Nanobody variants against a ribosomal-protein-alanine acetyltransferase

The target is a ribosomal-protein-alanine acetyltransferase from Lactobacillales, possibly a single domain of it. The modelled site spans helices, strands and loops, mixing charged side chains with tyrosines and aliphatic residues.

Target sequence: MKPVIEKMTQKSAVIVAQWHYPDEYSFYDMVADPEDYQELMDEEKRGDGYYQVTQSGMLIGFFVVEKTDRQEVVEVGLGMAPELTGQGNGLEFVKIILKYISRVTGSKKVLFDVAKFNIRAQKLYQKIGFEVVNYHEQKTNGGIYPFVLMAKSI

Starting nanobody (VHH): QVQLQESGGGLVQAGGSLRLSCTTSGFLSSLNIVSWFRQAPGEEREFVGAILLLFGPTDYADSVKGRFTISRDNAKNTFYLQMNSLKTEDTAVYYCAAGQLRIDDDISDVPMDYWGQGTQVTVSS

The predicted pose of the binder on its target:
């Protein structure tokens, strides 16, 4: 069955809000950043940028699309269901999201802002064709952490 | 529940312009596309154009490209169809509709969840 991409429902938002990732990847738990958690849980604050990915009726992941100061460039955050991570599912998950973003935004470039410790994601994105643009620090999760900004033309 | 109401239809001479409005009420949270369709008497309803709610890209049927423009005013919860260089062939009832574009949908053939009542546009020669 092909994955289905739809605007995130409140039901899916509640499920995503409860996800817990193992070990250092718990950095990506929605509860780790109260502002992100509140945005996720409030249908009005989610706005037009929150999407869910389902396959065979099961929620397999989500993504968030954010405007940048360049009309042709969007920033995207994404997450797979914890039970699907680390099992070789990431390549197809990211590819279908990029295809959808190209269709619905008309954008020509996607940015991923990736925690520096997350070498697994960085290697995956490089395999897909993303390149490092810069390194920076990000206020998130109640602190300041190193991040890598990666970009790909689409 | 979402409700859509078209307005701005009327009689206009060929070569003229007309702007239709589609006022929305309710949350659009489950939707990502608003489209305009039209239907002439005895004909099937046809796609005119669409605007995607995320950042606002638009697409149009070939028959209206360069003449029609779709825009959005979030403050007024309203979508517009600006129709320029009108032809007698543009005579129809115009509908706005809202739905959700999925990965395999053709933008011109998205199943729409909500429809307006329609507004008549008549272009005289």
């Amino acid at each position: 069955m092909k994955p289905v991409i739809e605007k995130m429902t409140q039901k899916s938002a509640v499920i995503v809000a409860q996800w817990h990732y193992p070990d250092e990847y718990s950095f990506y738990d929605m509860v780790a950043d109260p502002e992100d958690y509140q945005e996720l849980m409030d249908e009005e604050k989610r706005g037009d940028g929150y999407y869910q990915v389902t396959q065979s009726g099961m929620l397999i992941g989500f993504f968030v699309v954010e405007k940048t100061d360049r009309q042709e460039v969007v920033e995207v955050g994404l997450g797979m269901a914890p039970e699907l991570t680390g099992q070789g599912n990431g390549l197809e998950f990211v590819k279908i999201i990029l295809k959808y973003i190209s269709r619905v935004t008309g954008s020509k470039k996607v940015l991923f802002d990736v925690a520096k410790f997350n070498i697994r994601a960085q290697k995956l994105y490089q395999k897909i064709g993303f390149e490092v643009v810069n390194y920076h620090e990000q206020k998130t999760n109640g602190g300041i952490y190193p991040f890598v900004l990666m970009a790909k033309s689409i | 529940q979402v409700q859509l109401q078209e307005s701005g239809g009327g009689l206009v001479q060929a070569g003229g312009s007309l702007r239709l409005s589609c006022t929305t009420s309710g949350f659009l949270s489950s939707l990502n596309i608003v489209s305009w369709f039209r239907q002439a008497p005895g004909e099937e309803r046809e796609f005119v154009g669409a605007i995607l709610l995320l950042f606002g890209p638009t697409d149009y049927a070939d028959s209206v490209k360069g003449r029609f423009t779709i825009s959005r005013d979030n403050a007024k919860n309203t979508f517009y169809l600006q129709m320029n260089s009108l032809k007698t062939e543009d005579t129809a009832v115009y509908y706005c509709a809202a739905g959700q574009l999925r990965i395999d949908d053709d933008i011109s053939d998205v199943p729409m969840d909500y429809w307006g009542q329609g507004t008549q546009v008549t272009v005289s020669s």

All structures, and all verdicts on whether a change strengthens, weakens or maintains binding, come from computation rather than measurement. Residues are numbered sequentially along each chain, not by an antibody scheme. Each variant makes one change to the baseline, the best design so far, which is initially the starting nanobody.

1. In CDR1, the binder's N32 hydrogen-bonds to the target's Y100. What does N32Y do? Result: Predicted affinity falls sharply, and no reliable pose emerges. The bulky ring may not fit where the small amide makes its bond.

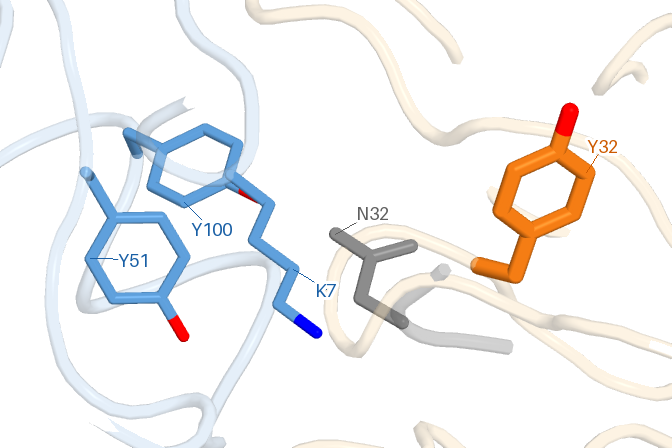
N32Y near target K7, Y51 and Y100, with the old side chain gray, the new one orange and target residues blue. The close-ups each come from a single predicted structure, whose polar contacts are dashed; some don't hold up in repeat predictions, and the text doesn't count them.

2. The binder's L28, also in CDR1, has no consistent contact with the target. How does L28Y fare? Result: It ranks far worse, and its placement on the target is uncertain. Contacts do not explain this; leucine may help shape the loop.

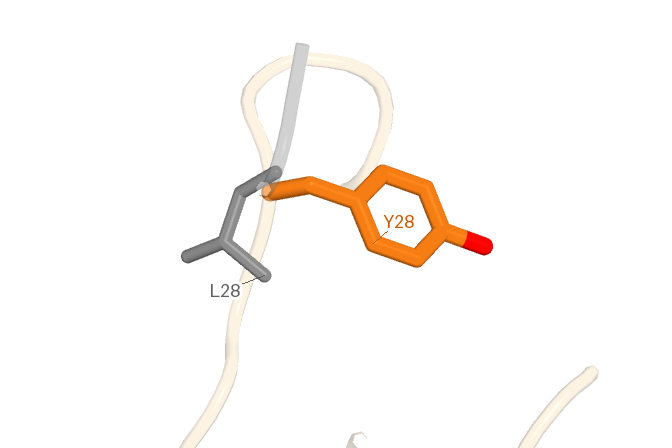
L28Y, with no target residue near enough to draw.

3. L28I replaces the same noncontacting leucine with its isomer. Does the difference matter? Result: The variant comes out far behind in the prediction, without a dependable pose. Size and hydrophobicity are conserved, so the position of the branch may be important.

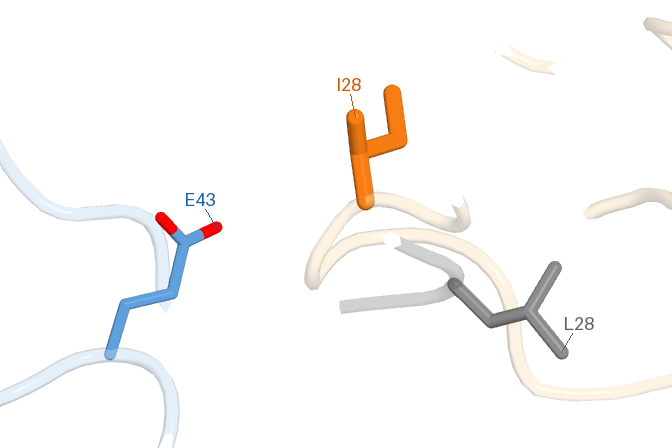
L28I overlaid on the baseline pose, near target E43.

4. CDR1 residue S29 makes a backbone hydrogen bond with target K7. What follows from S29Y? Result: The change is predicted to impair binding severely, and the complex cannot be modelled with confidence. A large ring could displace the backbone that makes this bond.

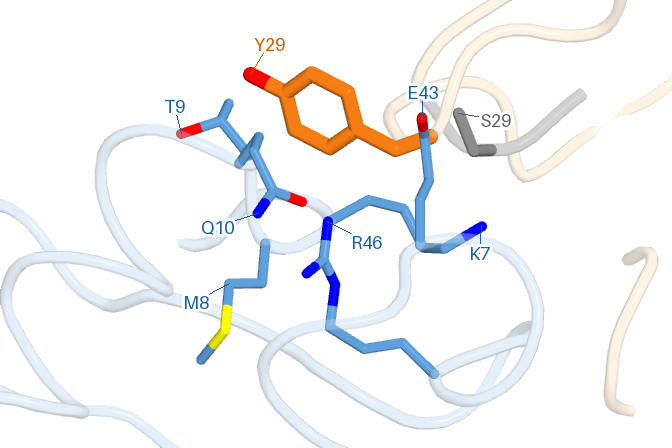
S29Y overlaid on the baseline pose, with target residues including K7, E43 and R46.

5. N32F puts a nonpolar ring in place of the amide that bonds to target Y100. How does it compare with the baseline? Result: It underperforms badly in silico and has no trustworthy pose. Phenylalanine cannot supply the side-chain hydrogen bond and, like tyrosine, may be too large.

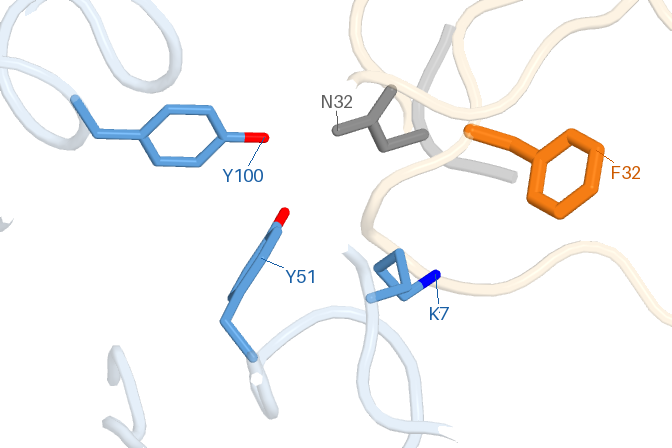
N32F overlaid on the baseline pose, near target K7, Y51 and Y100.

6. What if that same partner of target Y100 becomes compact and rigid, through N32P? Result: The variant ranks far worse, with its binding mode unresolved. Proline removes the amide and constrains the backbone, suggesting that bulk is not the only concern here.

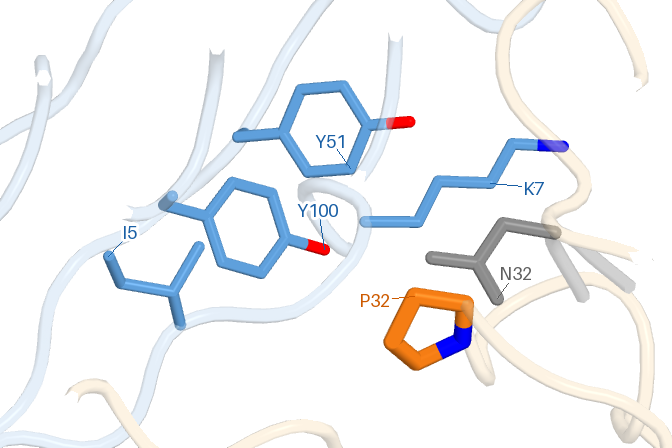
N32P with target I5, K7, Y51 and Y100.

7. In CDR3, the binder's Q100 hydrogen-bonds to the backbone of target K7. What is the effect of Q100S? Result: Predicted affinity falls, and the pose is uncertain. Serine remains polar but may be too small to stand in for an amide-bearing side chain.

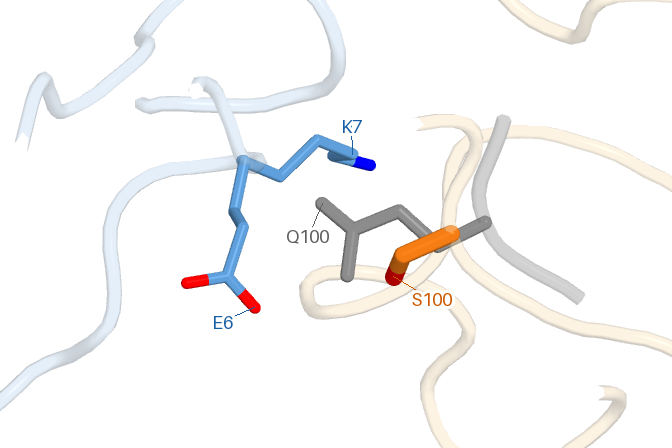
Q100S beside target E6 and K7.

8. CDR3 residue R102 forms a salt bridge with target E6. Where does R102I rank? Result: It comes out far behind in the prediction and cannot be placed reliably. A branched hydrocarbon probably suits this acidic neighbor less well than a long, positive side chain.

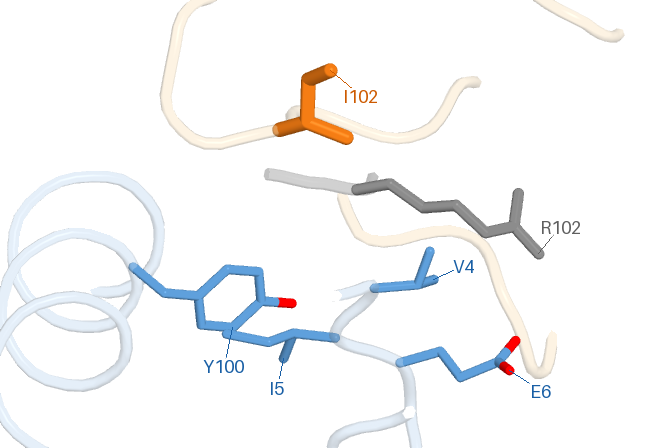
R102I with target V4, I5, E6 and Y100.

9. L28G removes the CDR1 leucine side chain, which has no regular target partner. What happens? Result: Predicted affinity drops steeply, and no convincing pose is found. With tyrosine, isoleucine and glycine all behind, leucine's particular shape may support the loop.

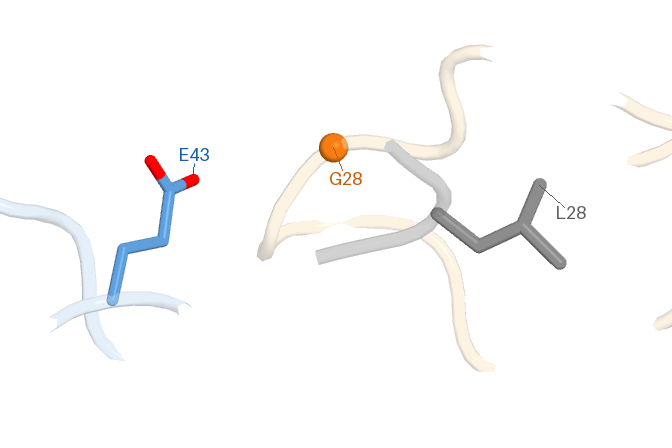
L28G overlaid on the baseline pose, near target E43.

10. N32E offers a carboxylate where the binder's amide bonds to target Y100. How does this polar exchange perform? Result: It ranks far worse, leaving the new contacts unknown. All the replacements tried here point toward a need for a short, neutral hydrogen-bonding group.

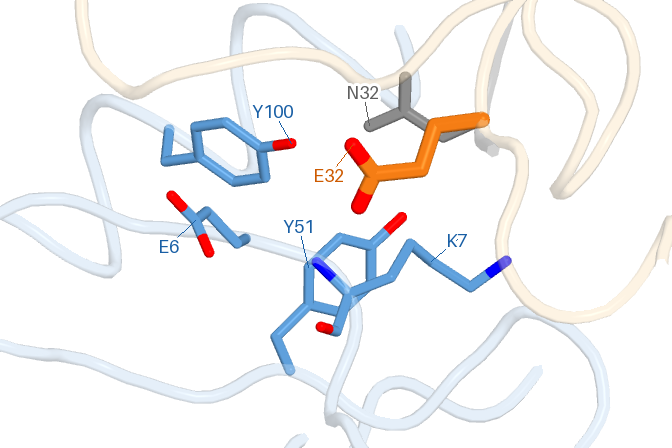
N32E overlaid on the baseline pose, near target E6, K7, Y51 and Y100.

11. In CDR2, L53 makes no persistent target contact. What does adding a positive charge with L53R do? Result: The change is predicted to impair binding greatly. There is no reliable pose to explain why, though the position may need a hydrophobic side chain.

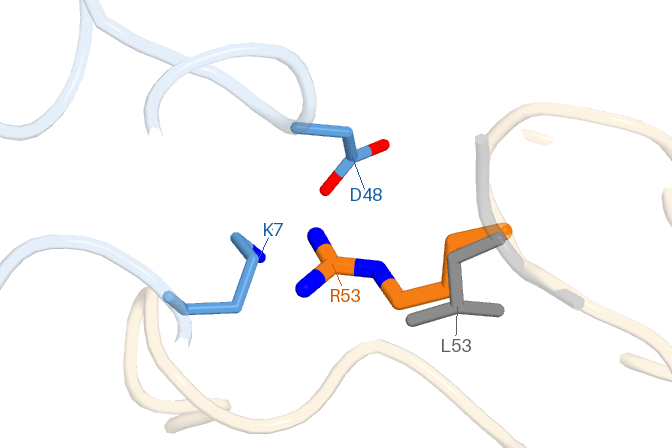
L53R overlaid on the baseline pose, near target K7 and D48.

12. CDR3 residue L101 rests against target V104. How does L101I compare? Result: It underperforms by a wide margin in silico, with an uncertain pose. Branching nearer the backbone may disturb the packing or the loop's shape. The starting nanobody is still the baseline.

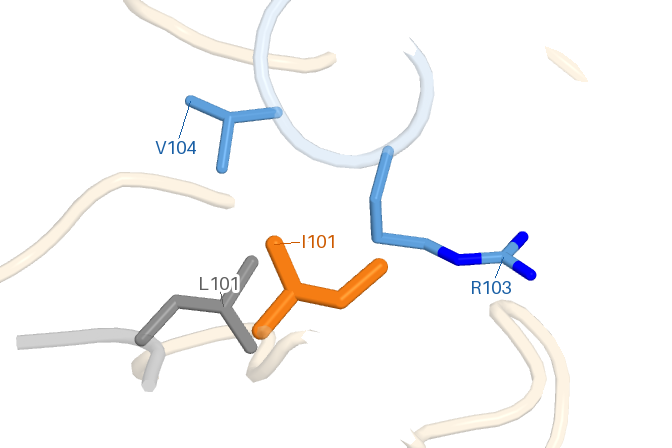
L101I beside target R103 and V104.

13. The ring of CDR2 residue F55 lies against target K67 and V74. What comes of F55M? Result: Predicted affinity rises, and this variant becomes the baseline. M55 keeps both partners and adds target T105, while binder L101 gains contact with target R103. A flexible aliphatic chain may follow this surface better than a rigid ring.

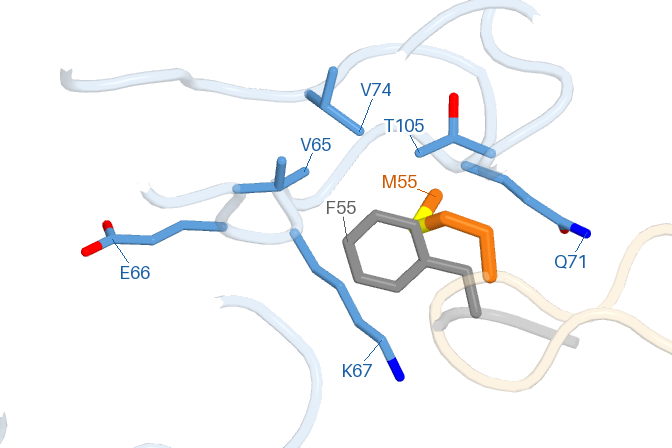
F55M among target residues including K67, V74 and T105.

14. CDR1 residue L31 makes a backbone hydrogen bond with target K7. What does trimming it with L31A do? Result: The variant ranks better, and the change is carried forward. A31 retains the bond, binder F27 gains contact with target G47, and another backbone bond to target K7 passes from binder S29 to L28. The smaller side chain probably lets the loop settle differently.

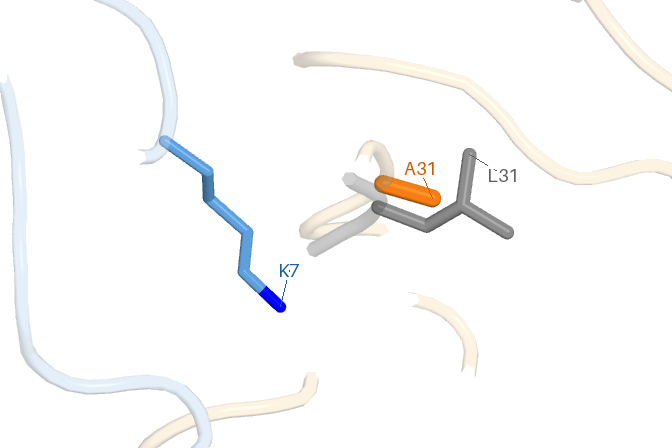
L31A beside target K7.

15. The binder's Q100 now touches target E6 as well as bonding to the backbone of target K7. How does the shorter amide of Q100N fare? Result: Predicted affinity is about unchanged, so the baseline keeps Q100. N100 has no consistent target contact, binder F27 loses its contact with target E43, and binder R102 loses its salt bridge to target E6. The contacts do not explain the tie, which hints that R102I costs more than a salt bridge.

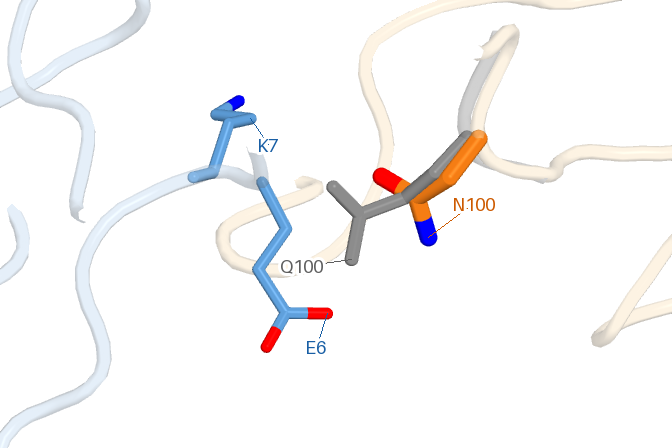
Q100N beside target E6 and K7.

16. In the current baseline, CDR2 residue L53 sits against target D48. What is the effect of L53F? Result: The variant comes out ahead in the prediction and becomes the baseline. F53 still meets target D48, binder N32 gains a hydrogen bond to target Y51, and binder Q100 gains packing against target K7. The broader hydrophobic side chain may help seat the other loops.

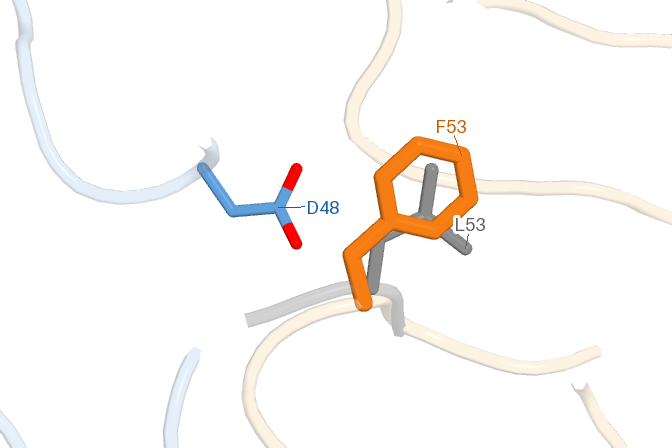
L53F beside target D48.

17. CDR2 residue L54 nestles among target D48, V65, V104 and T105 and makes a backbone hydrogen bond with target K67. What does L54H do? Result: Predicted affinity falls sharply, and no dependable pose remains. A flat, polar imidazole probably fits poorly against the two valines.

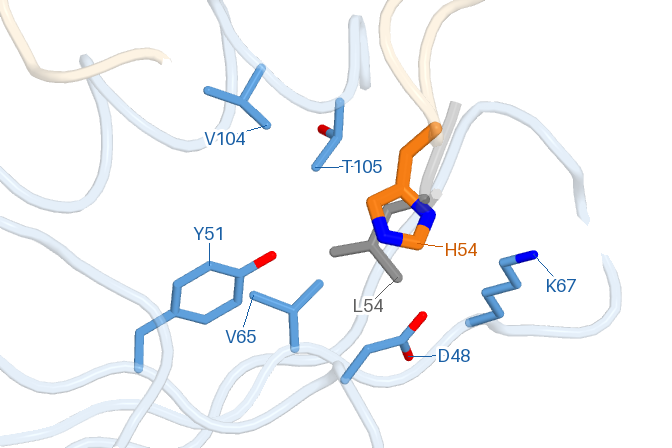
L54H among target residues including D48, V65, K67, V104 and T105.

18. In this baseline, binder M55 contacts only target T105. How does M55L compare? Result: The two rank about the same, and M55 stays. L55 touches target K67, V74 and T105, so extra contacts need not mean higher predicted affinity. Either aliphatic side chain appears to suit this patch.

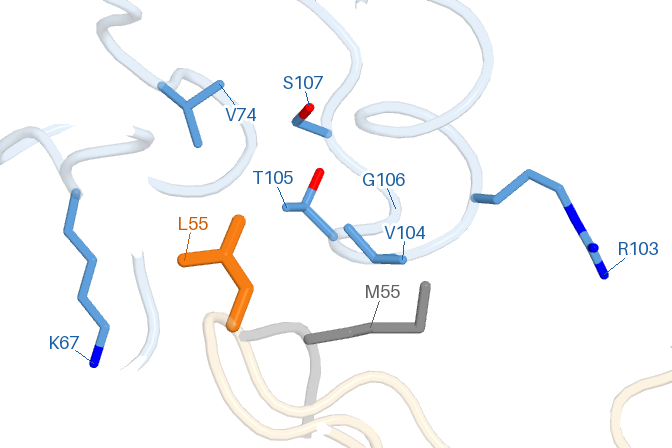
M55L among target residues including K67, V74 and T105.

The best design overall is variant 16, which carries L31A, L53F and F55M. It ranks far better than the start, and its interface is predicted with moderate confidence.

Final sequence: QVQLQESGGGLVQAGGSLRLSCTTSGFLSSANIVSWFRQAPGEEREFVGAILFLMGPTDYADSVKGRFTISRDNAKNTFYLQMNSLKTEDTAVYYCAAGQLRIDDDISDVPMDYWGQGTQVTVSS

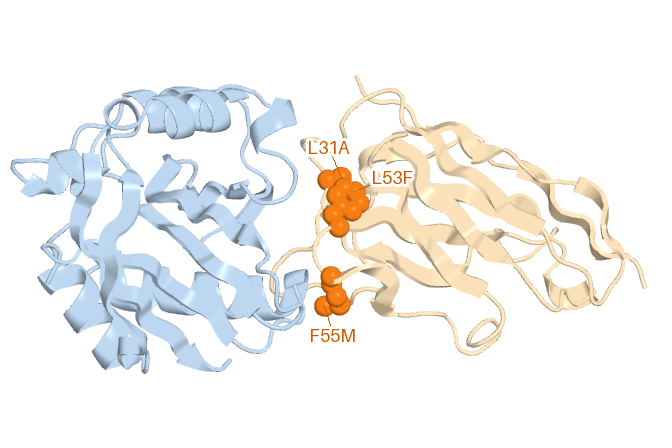
The final complex, with the target pale blue, the binder pale orange and the side chains changed by L31A, L53F and F55M as orange spheres.

In CDR1, the predictions favor small residues near target K7: S29, which also hydrogen-bonds to target E43; A31, which bonds through the backbone; and N32, whose amide reaches target Y51 and Y100. Binder F27 covers target E43, E44 and G47, and leucine is preferred at binder position 28, perhaps for loop shape. In CDR2, they favor hydrophobic side chains: phenylalanine at 53 against target D48, leucine at 54 against target V65 and V104, and methionine or leucine at 55 beside target T105.

In CDR3, they favor an amide at 100, leucine at 101, and arginine at 102 facing target E6. The model also places binder I103 against target I96, K99 and Y100, shows backbone bonds from CDR3 to target R103, and pairs binder D104 with target K2 and framework R72 with target D48, although no variant changes I103, D104 or R72. On the binder, the predictions argue against replacing L28 or N32, a bulky ring at 29, arginine at 53, histidine at 54, serine at 100, and isoleucine at 101 or 102.